# Fitting a nanobody to a putative pre-16S rRNA nuclease

How can a binder grip a helix that mixes greasy and polar side chains while also meeting the backbone of a neighbouring strand? That is the problem posed by this site on a putative pre-16S rRNA nuclease from the FCB group of bacteria. All structures and binding effects here are computed predictions, not measurements.

Target: MARILSVDFGRRRIGLAVCDELQISVRGLPTLKVRNFNDSVAQVAQIAGDQAAGEVVVGLPLNMDGSRGEMASAVENFASQLAVLSNKPVRTFDERLSSVGAKRELDAMQAKKRKGEIDRMAAVLILETYLQHKGR

Starting nanobody: QVQLVESGGGLVQAGGSLRLSCAASGSFTSNDAMGWYRQAPGKQRDFLAVILGGGNTNYADSVKGRFTISRDNAKNTAYLQMNSLKVEDTAVYYCAAVLRGSLLEPYWGQGTQVTVSS

The two are predicted to dock like this:
């Protein structure tokens, strides 16, 4: 099996997580600070190479009715440029299939986690949920 | 599926210019991404440039300011304008395309040789 890098895309910070080659354990990586859209693609592509990821999964934040908001469109553009730049398979994964949004809101309301920790945990939840849907 | 046909390669003197073209056919649309890579002998295939359907571009640092990617959506064609060419730019240049969807994998052309002589 290949290692998978998961991405919680944001305009200024990007949450990251990676699994092992057996796709059993998931760990968070340091949250990236990015300058702009093109920088976000370049930095994530570098990390995917450094982590020897064979695949990248990007959380897709659709509206609850399934429509695309501005952030979902940005994620789709990010994933497309990333696939070209990294030369790796990239999947978008519907965040409504996981509890990422609800977990983020609860953590923020409890006021104890830094924003980078919230982004990292979101990337972990994306990857854990994705691995469950792959049929593991 | 998608077929990609590169053209415009050849021999050029250092300091010169070339324009590469990549025509896409099959299930390719104006929403899909296109890009360019190159591979020198004994080296890995290196990313050069990408352009999205809406016109957003990104470049490898090694070619910024010398190479420009563009596209003609009516012709489903991407272009790579290469200026101020150096001997180090000698490589096989490959076109890539990524179709929009939930799984995004590059399709590849067969490549076109660019040789820069001193």
């Amino acid at each position: 099996m290949a290692r998978i890098l998961s991405v919680d895309f944001g305009r200024r910070r990007i949450g990251l997580a990676v699994c092992d080659e057996l796709q059993i354990s998931v760990r968070g990586l340091p949250t990236l600070k990015v300058r702009n859209f093109n920088d976000s693609v370049a930095q994530v592509a570098q990390i995917a190479g450094d982590q020897a990821a064979g695949e990248v999964v990007v959380g897709l934040p659709l509206n609850m009715d399934g429509s695309r908001g501005e952030m979902a469109s940005a994620v789709e553009n990010f994933a497309s440029q990333l696939a070209v730049l990294s030369n790796k398979p990239v999947r978008t994964f519907d965040e409504r299939l996981s509890s990422v949004g609800a977990k983020r809101e609860l953590d923020a309301m409890q006021a104890k986690k830094r924003k980078g920790e919230i982004d990292r945990m979101a990337a972990v939840l994306i990857l854990e949920t994705y691995l469950q849907h792959k049929g593991r | 599926q998608v077929q990609l046909v590169e053209s415009g390669g050849g021999l050029v003197q250092a300091g010169g210019s070339l324009r590469l073209s990549c025509a896409a056919s099959g299930s390719f649309t104006s929403n899909d991404a296109m890009g360019w890579y190159r591979q020198a002998p004994g080296k890995q295939r290196d990313f050069l440039a990408v352009i999205l359907g809406g016109g957003n571009t990104n470049y490898a640092d090694s070619v910024k300011g010398r190479f420009t990617i563009s596209r003609d959506n009516a012709k489903n064609t991407a272009y790579l304008q290469m200026n101020s060419l150096k001997v180090e730019d000698t490589a096989v240049y490959y076109c890539a395309a990524v179709l929009r969807g939930s799984l995004l994998e590059p399709y590849w052309g067969q490549g076109t040789q660019v040789t820069v002589s001193s």

Numbering runs sequentially along each chain, without an antibody scheme. Every mutation is in the binder and is made on the running best, initially the starting nanobody.

## S to V at position 102, L to A at position 104

In CDR3, S102 and L104 form backbone hydrogen bonds with the target's T92 and V90, respectively. L104 also rests against target A79, S80 and V90. Where does this mutant land relative to the running best?

Far below it in predicted binding, with no reliable pose. Alanine may leave a gap and branched valine may strain the loop, but their effects cannot be separated.

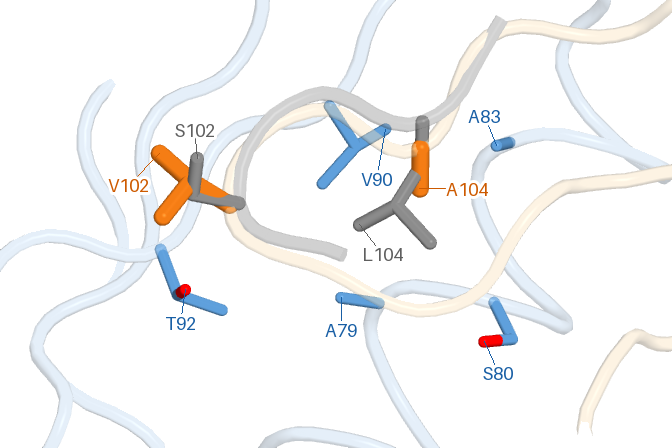
Positions 102 (S to V) and 104 (L to A) near A79, S80, V90 and T92, with old side chains gray, new ones orange and target residues blue. These views use one predicted model apiece and draw its polar contacts as dashes; the description keeps to bonds found in a majority of the models.

## S to Y at position 102

S102 meets the target's T92 through its backbone. True or false: tyrosine here would outperform the running best.

False, it is predicted to underperform badly, and no convincing complex emerges. The large ring may not fit where the backbones pair.

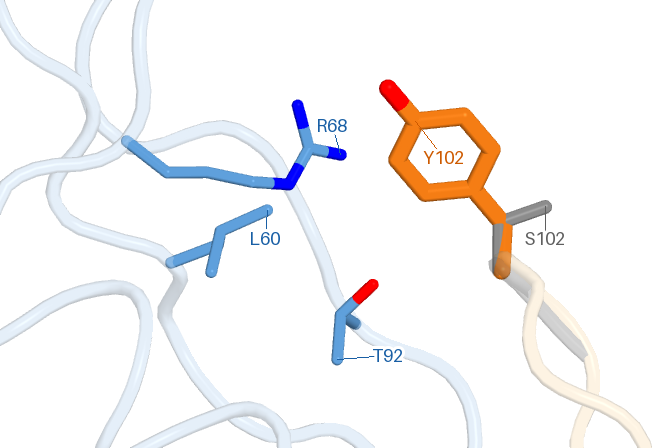
S to Y at position 102, with target L60, R68 and T92.

## V to A at position 98, L to Y at position 103

In CDR3, V98 touches the target's A83 and V84, and L103 touches its R91. Does this pair raise, lower or preserve binding?

It raises predicted binding, and both mutations carry forward. A98 only grazes the helix, while Y103 spans target P89 and R91. Binder A33 gains contact with target S80, and binder P106 with N87 and K88; binder Y37 and E105 lose packing against N87 and P89, respectively. The broad ring may cover the strand better, or alanine may let the loop settle.

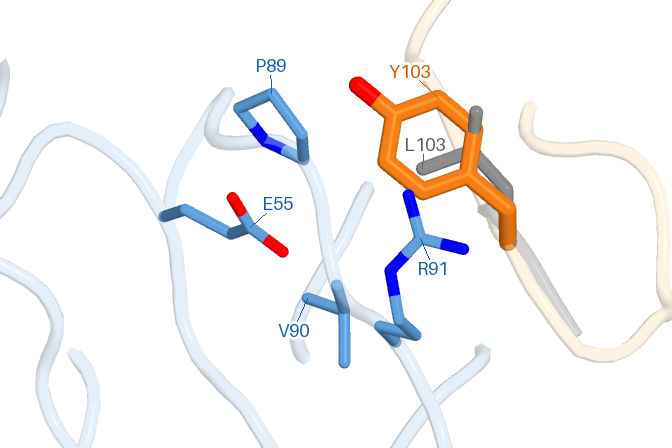
L to Y at position 103, with target E55, P89, V90 and R91.

## L to V at position 52, Y to K at position 103

CDR2's L52 lies against the target's N77, S80 and Q81, and Y103 against its P89 and R91. Do these mutations bring about stronger binding?

No, predicted binding weakens sharply and the pose becomes uncertain. Valine may be too short, or lysine may be repelled by target R91.

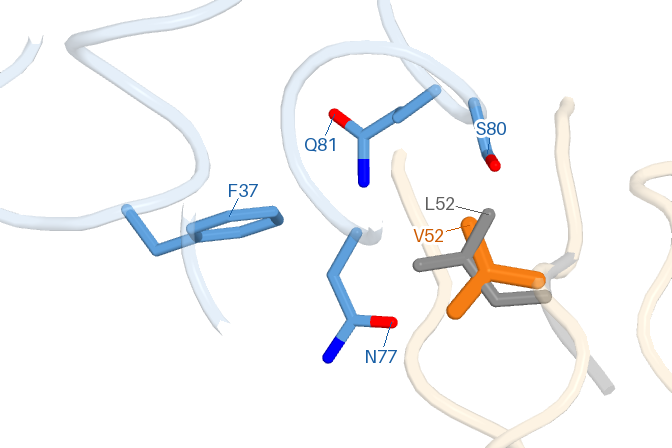
L to V at position 52, overlaid on the earlier design's pose, with target F37, N77, S80 and Q81.

## N to D at position 58, L to I at position 104

CDR2's N58 touches the target's N38 and hydrogen-bonds to its Q81, while L104 sits between the target's helix and strand. Is this mutant a stronger binder?

No, it is predicted to be much weaker, with no dependable pose. Aspartate trades a hydrogen-bond donor for a charge, and isoleucine moves the branch point. Either could be responsible.

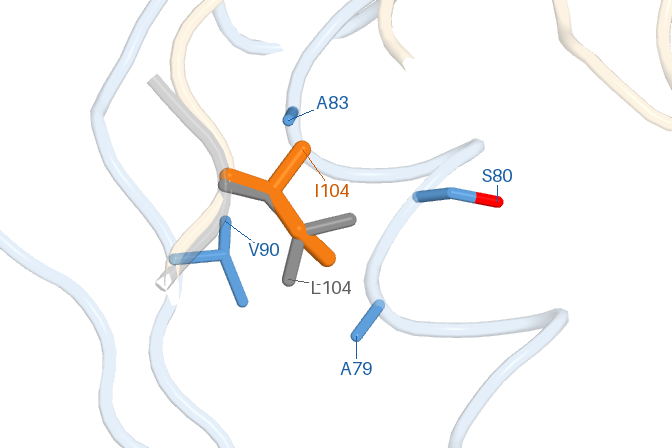
L to I at position 104, with target A79, S80, A83 and V90.

## L to P at position 52, N to D at position 58

L52 and N58 both contact the target's Q81. Where does this mutant land?

Far below the running best in the prediction, without a settled pose. Proline may distort CDR2. Aspartate is common to this mutant and the previous one, making it suspect, but it is never tested alone.

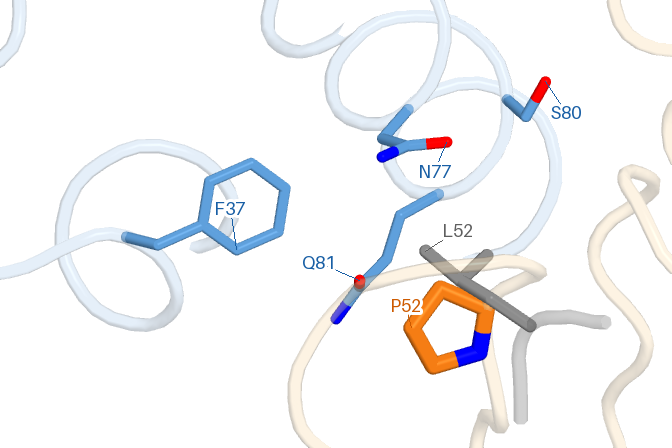
L to P at position 52, with target F37, N77, S80 and Q81.

## P to T at position 106

CDR3's P106 leans on the target's loop at N87 and K88. True or false: threonine would outperform it.

False, predicted binding falls steeply, and the binder cannot be placed reliably. A small polar side chain may replace proline's nonpolar contact poorly.

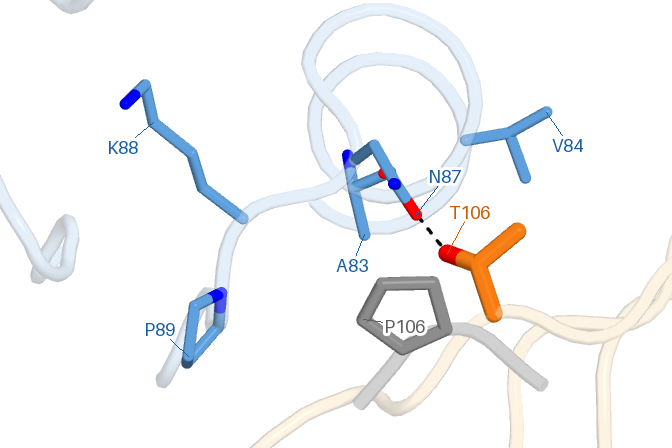
P to T at position 106, with target A83, V84, N87, K88 and P89.

## P to L at position 106

The starting point is again proline against target N87 and K88. Does leucine raise, lower or preserve binding?

It raises predicted binding and joins the running best. L106 keeps target N87 and reaches V84 in place of K88. Binder Y37, F47 and L52 gain packing against target N87, V84 and F37, respectively, while binder A33 leaves S80. A longer greasy side chain probably covers the exposed valine better.

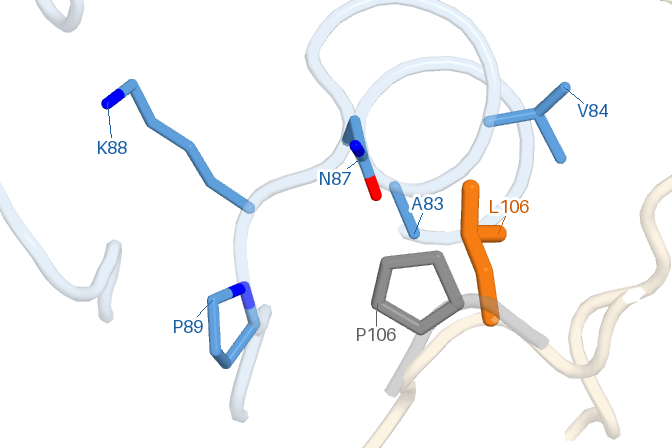
P to L at position 106, with target A83, V84, N87, K88 and P89.

## S to P at position 102

S102 still pairs with the target's T92. Does proline bring about stronger binding?

No, predicted binding roughly matches the running best, so serine stays. P102 keeps the backbone hydrogen bond, suggesting that the hydroxyl is dispensable and a compact residue suffices.

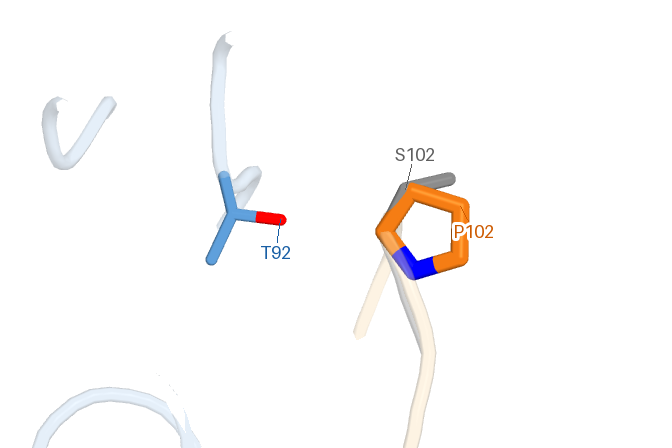
S to P at position 102, with target T92.

## L to V at position 104

L104 contacts the target's A79, S80 and V90. Is the valine mutant a stronger binder?

No, it is predicted to be about equivalent, and leucine stays. V104 packs against target A83 instead but keeps the backbone bond to V90. Binder N56 and R100 add hydrogen bonds to target N38 and the S73 backbone, respectively. Strand pairing may matter more than the exact packing.

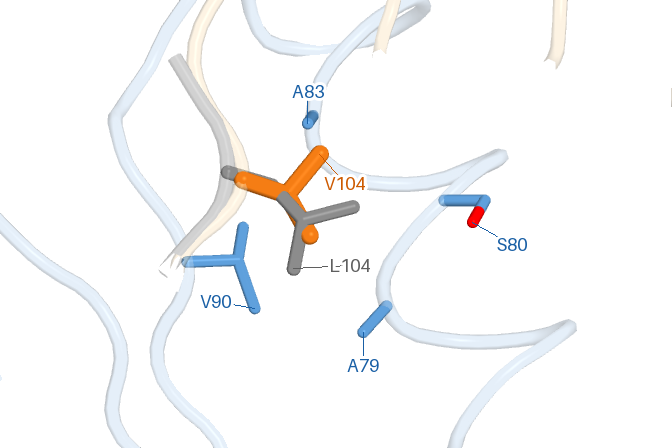
L to V at position 104, with target A79, S80, A83 and V90.

## L to Y at position 52

L52 now nestles among the target's F37, N77, S80 and Q81. Where does the tyrosine mutant land?

Far below the running best in predicted binding, with no trustworthy pose. The rigid ring is probably too bulky for this space.

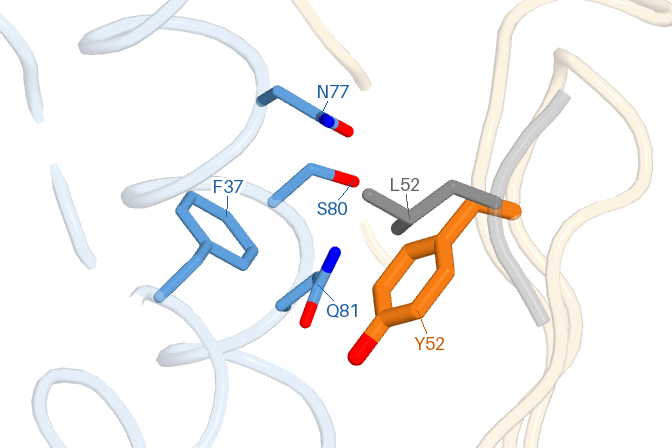
L to Y at position 52, with target F37, N77, S80 and Q81.

## V to I at position 50, L to S at position 52

In CDR2, V50 touches the target's Q81 and V84, and L52 reaches its F37 and helix. True or false: this mutant would outperform the running best.

False, it is predicted to underperform by a wide margin. I50 keeps valine's partners. S52 hydrogen-bonds to target N77 and touches Q81, but loses F37 and S80. Binder N56 gains a backbone bond to target Q81, while binder N58 loses Q81 and R100 loses its bond to N77. The new polar contacts apparently cannot offset these losses, though isoleucine may share the blame.

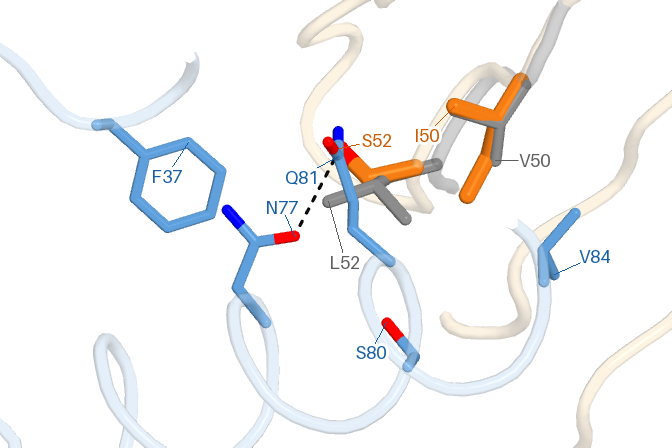
Positions 50 (V to I) and 52 (L to S), with target F37, N77, S80, Q81 and V84.

## A to V at position 98, L to R at position 104

A98 skims the target's helix, and L104 contacts its A79, S80 and V90. Does this pair raise, lower or preserve binding?

It roughly preserves predicted binding, and neither mutation is kept. V98 touches target S80 and V84. R104 retains leucine's contacts, hydrogen-bonds to target S80 and the E76 backbone, and forms a salt bridge with E76. However, binder R100 loses its own E76 bridge and N77 bond, and binder Y37 loses packing against N87. One arginine seems merely to take over from another.

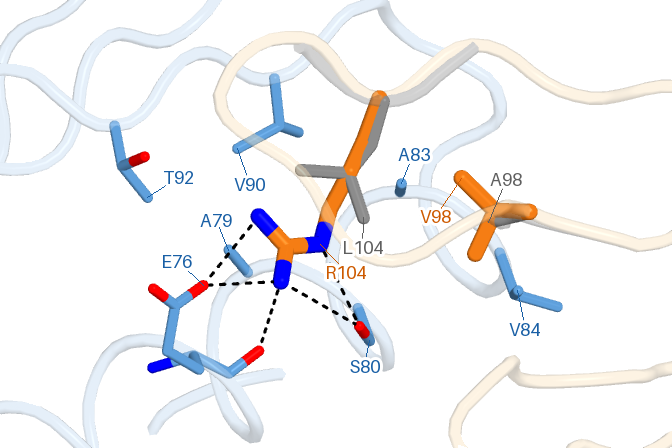
Positions 98 (A to V) and 104 (L to R), with target E76, A79, S80, V84 and V90.

## A to V at position 33, L to Y at position 52

CDR1's A33 brushes the target's S80 and V84, while L52 contacts its F37, N77, S80 and Q81. Do these mutations bring about stronger binding?

No, predicted binding weakens greatly, with no credible pose. Tyrosine alone does the same, so valine offers no rescue and its own effect is unknown.

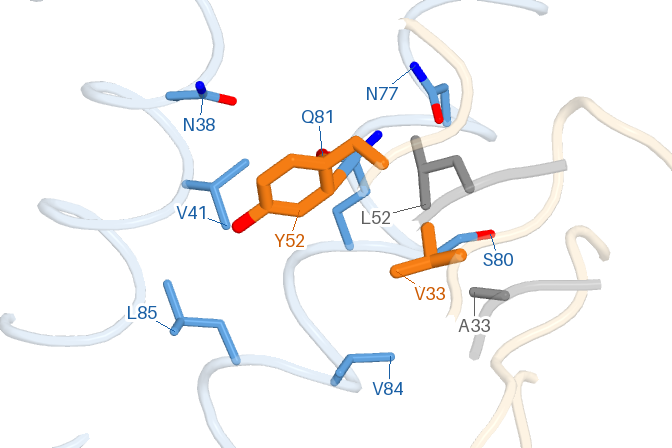
Positions 33 (A to V) and 52 (L to Y), with target N77, S80, Q81 and V84.

## Y to N at position 103

Y103 covers the target's P89 and R91. Is the asparagine mutant a stronger binder?

No, the two are predicted to be about equivalent, and tyrosine stays. N103 gives up target P89 but touches and hydrogen-bonds to R91, while binder N56 gains a bond to target N38. Polar contact may compensate for the ring.

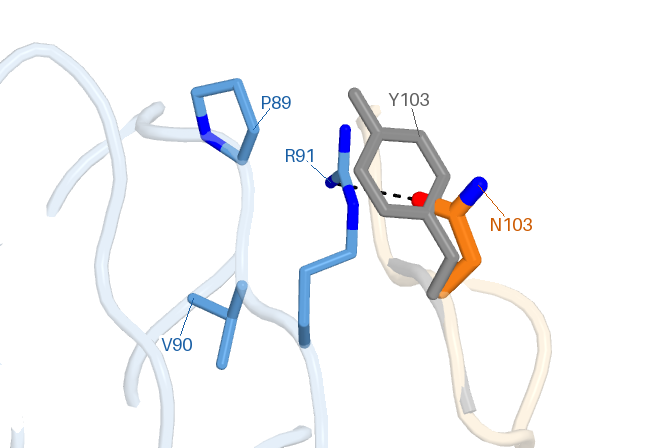
Y to N at position 103, with target P89, V90 and R91.

## What this target wants

The best design overall carries V to A at position 98, L to Y at position 103 and P to L at position 106. Its interface is confidently modelled, and it is predicted to bind far better than the starting nanobody.

Final nanobody: QVQLVESGGGLVQAGGSLRLSCAASGSFTSNDAMGWYRQAPGKQRDFLAVILGGGNTNYADSVKGRFTISRDNAKNTAYLQMNSLKVEDTAVYYCAAALRGSYLELYWGQGTQVTVSS

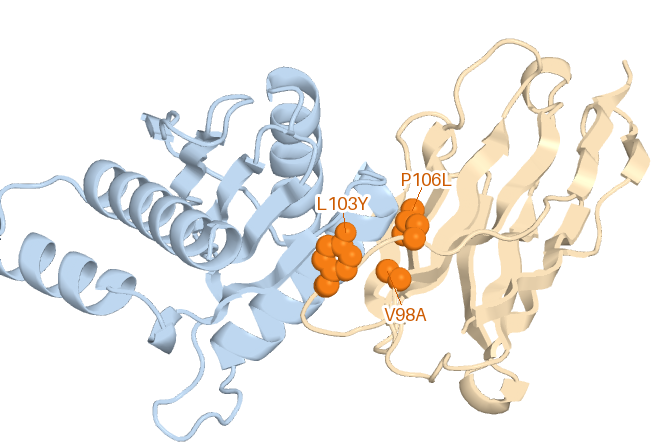
The final complex, with the target pale blue, the binder pale orange and the mutated side chains as orange spheres.

The predictions favor nonpolar cover for the target's V84 and L85, supplied by binder F47, V50 and L106, and leucine at position 52 beside target F37. Around these, binder N56 and N58 hydrogen-bond to target Q81, R100 pairs with target E76, and framework Y37 bonds to the backbone at the helix's end.

Along the target's strand, they favor keeping the backbone bonds from binder positions 102 and 104. Position 102 accepts serine or proline, and 103 accepts tyrosine or asparagine. Position 104 accepts leucine or valine, or arginine alongside V98.

They argue against tyrosine at binder positions 52 and 102 and threonine at 106. Smaller residues at 52, aspartate at 58 and lysine at 103 also look risky, although each appears only with another mutation.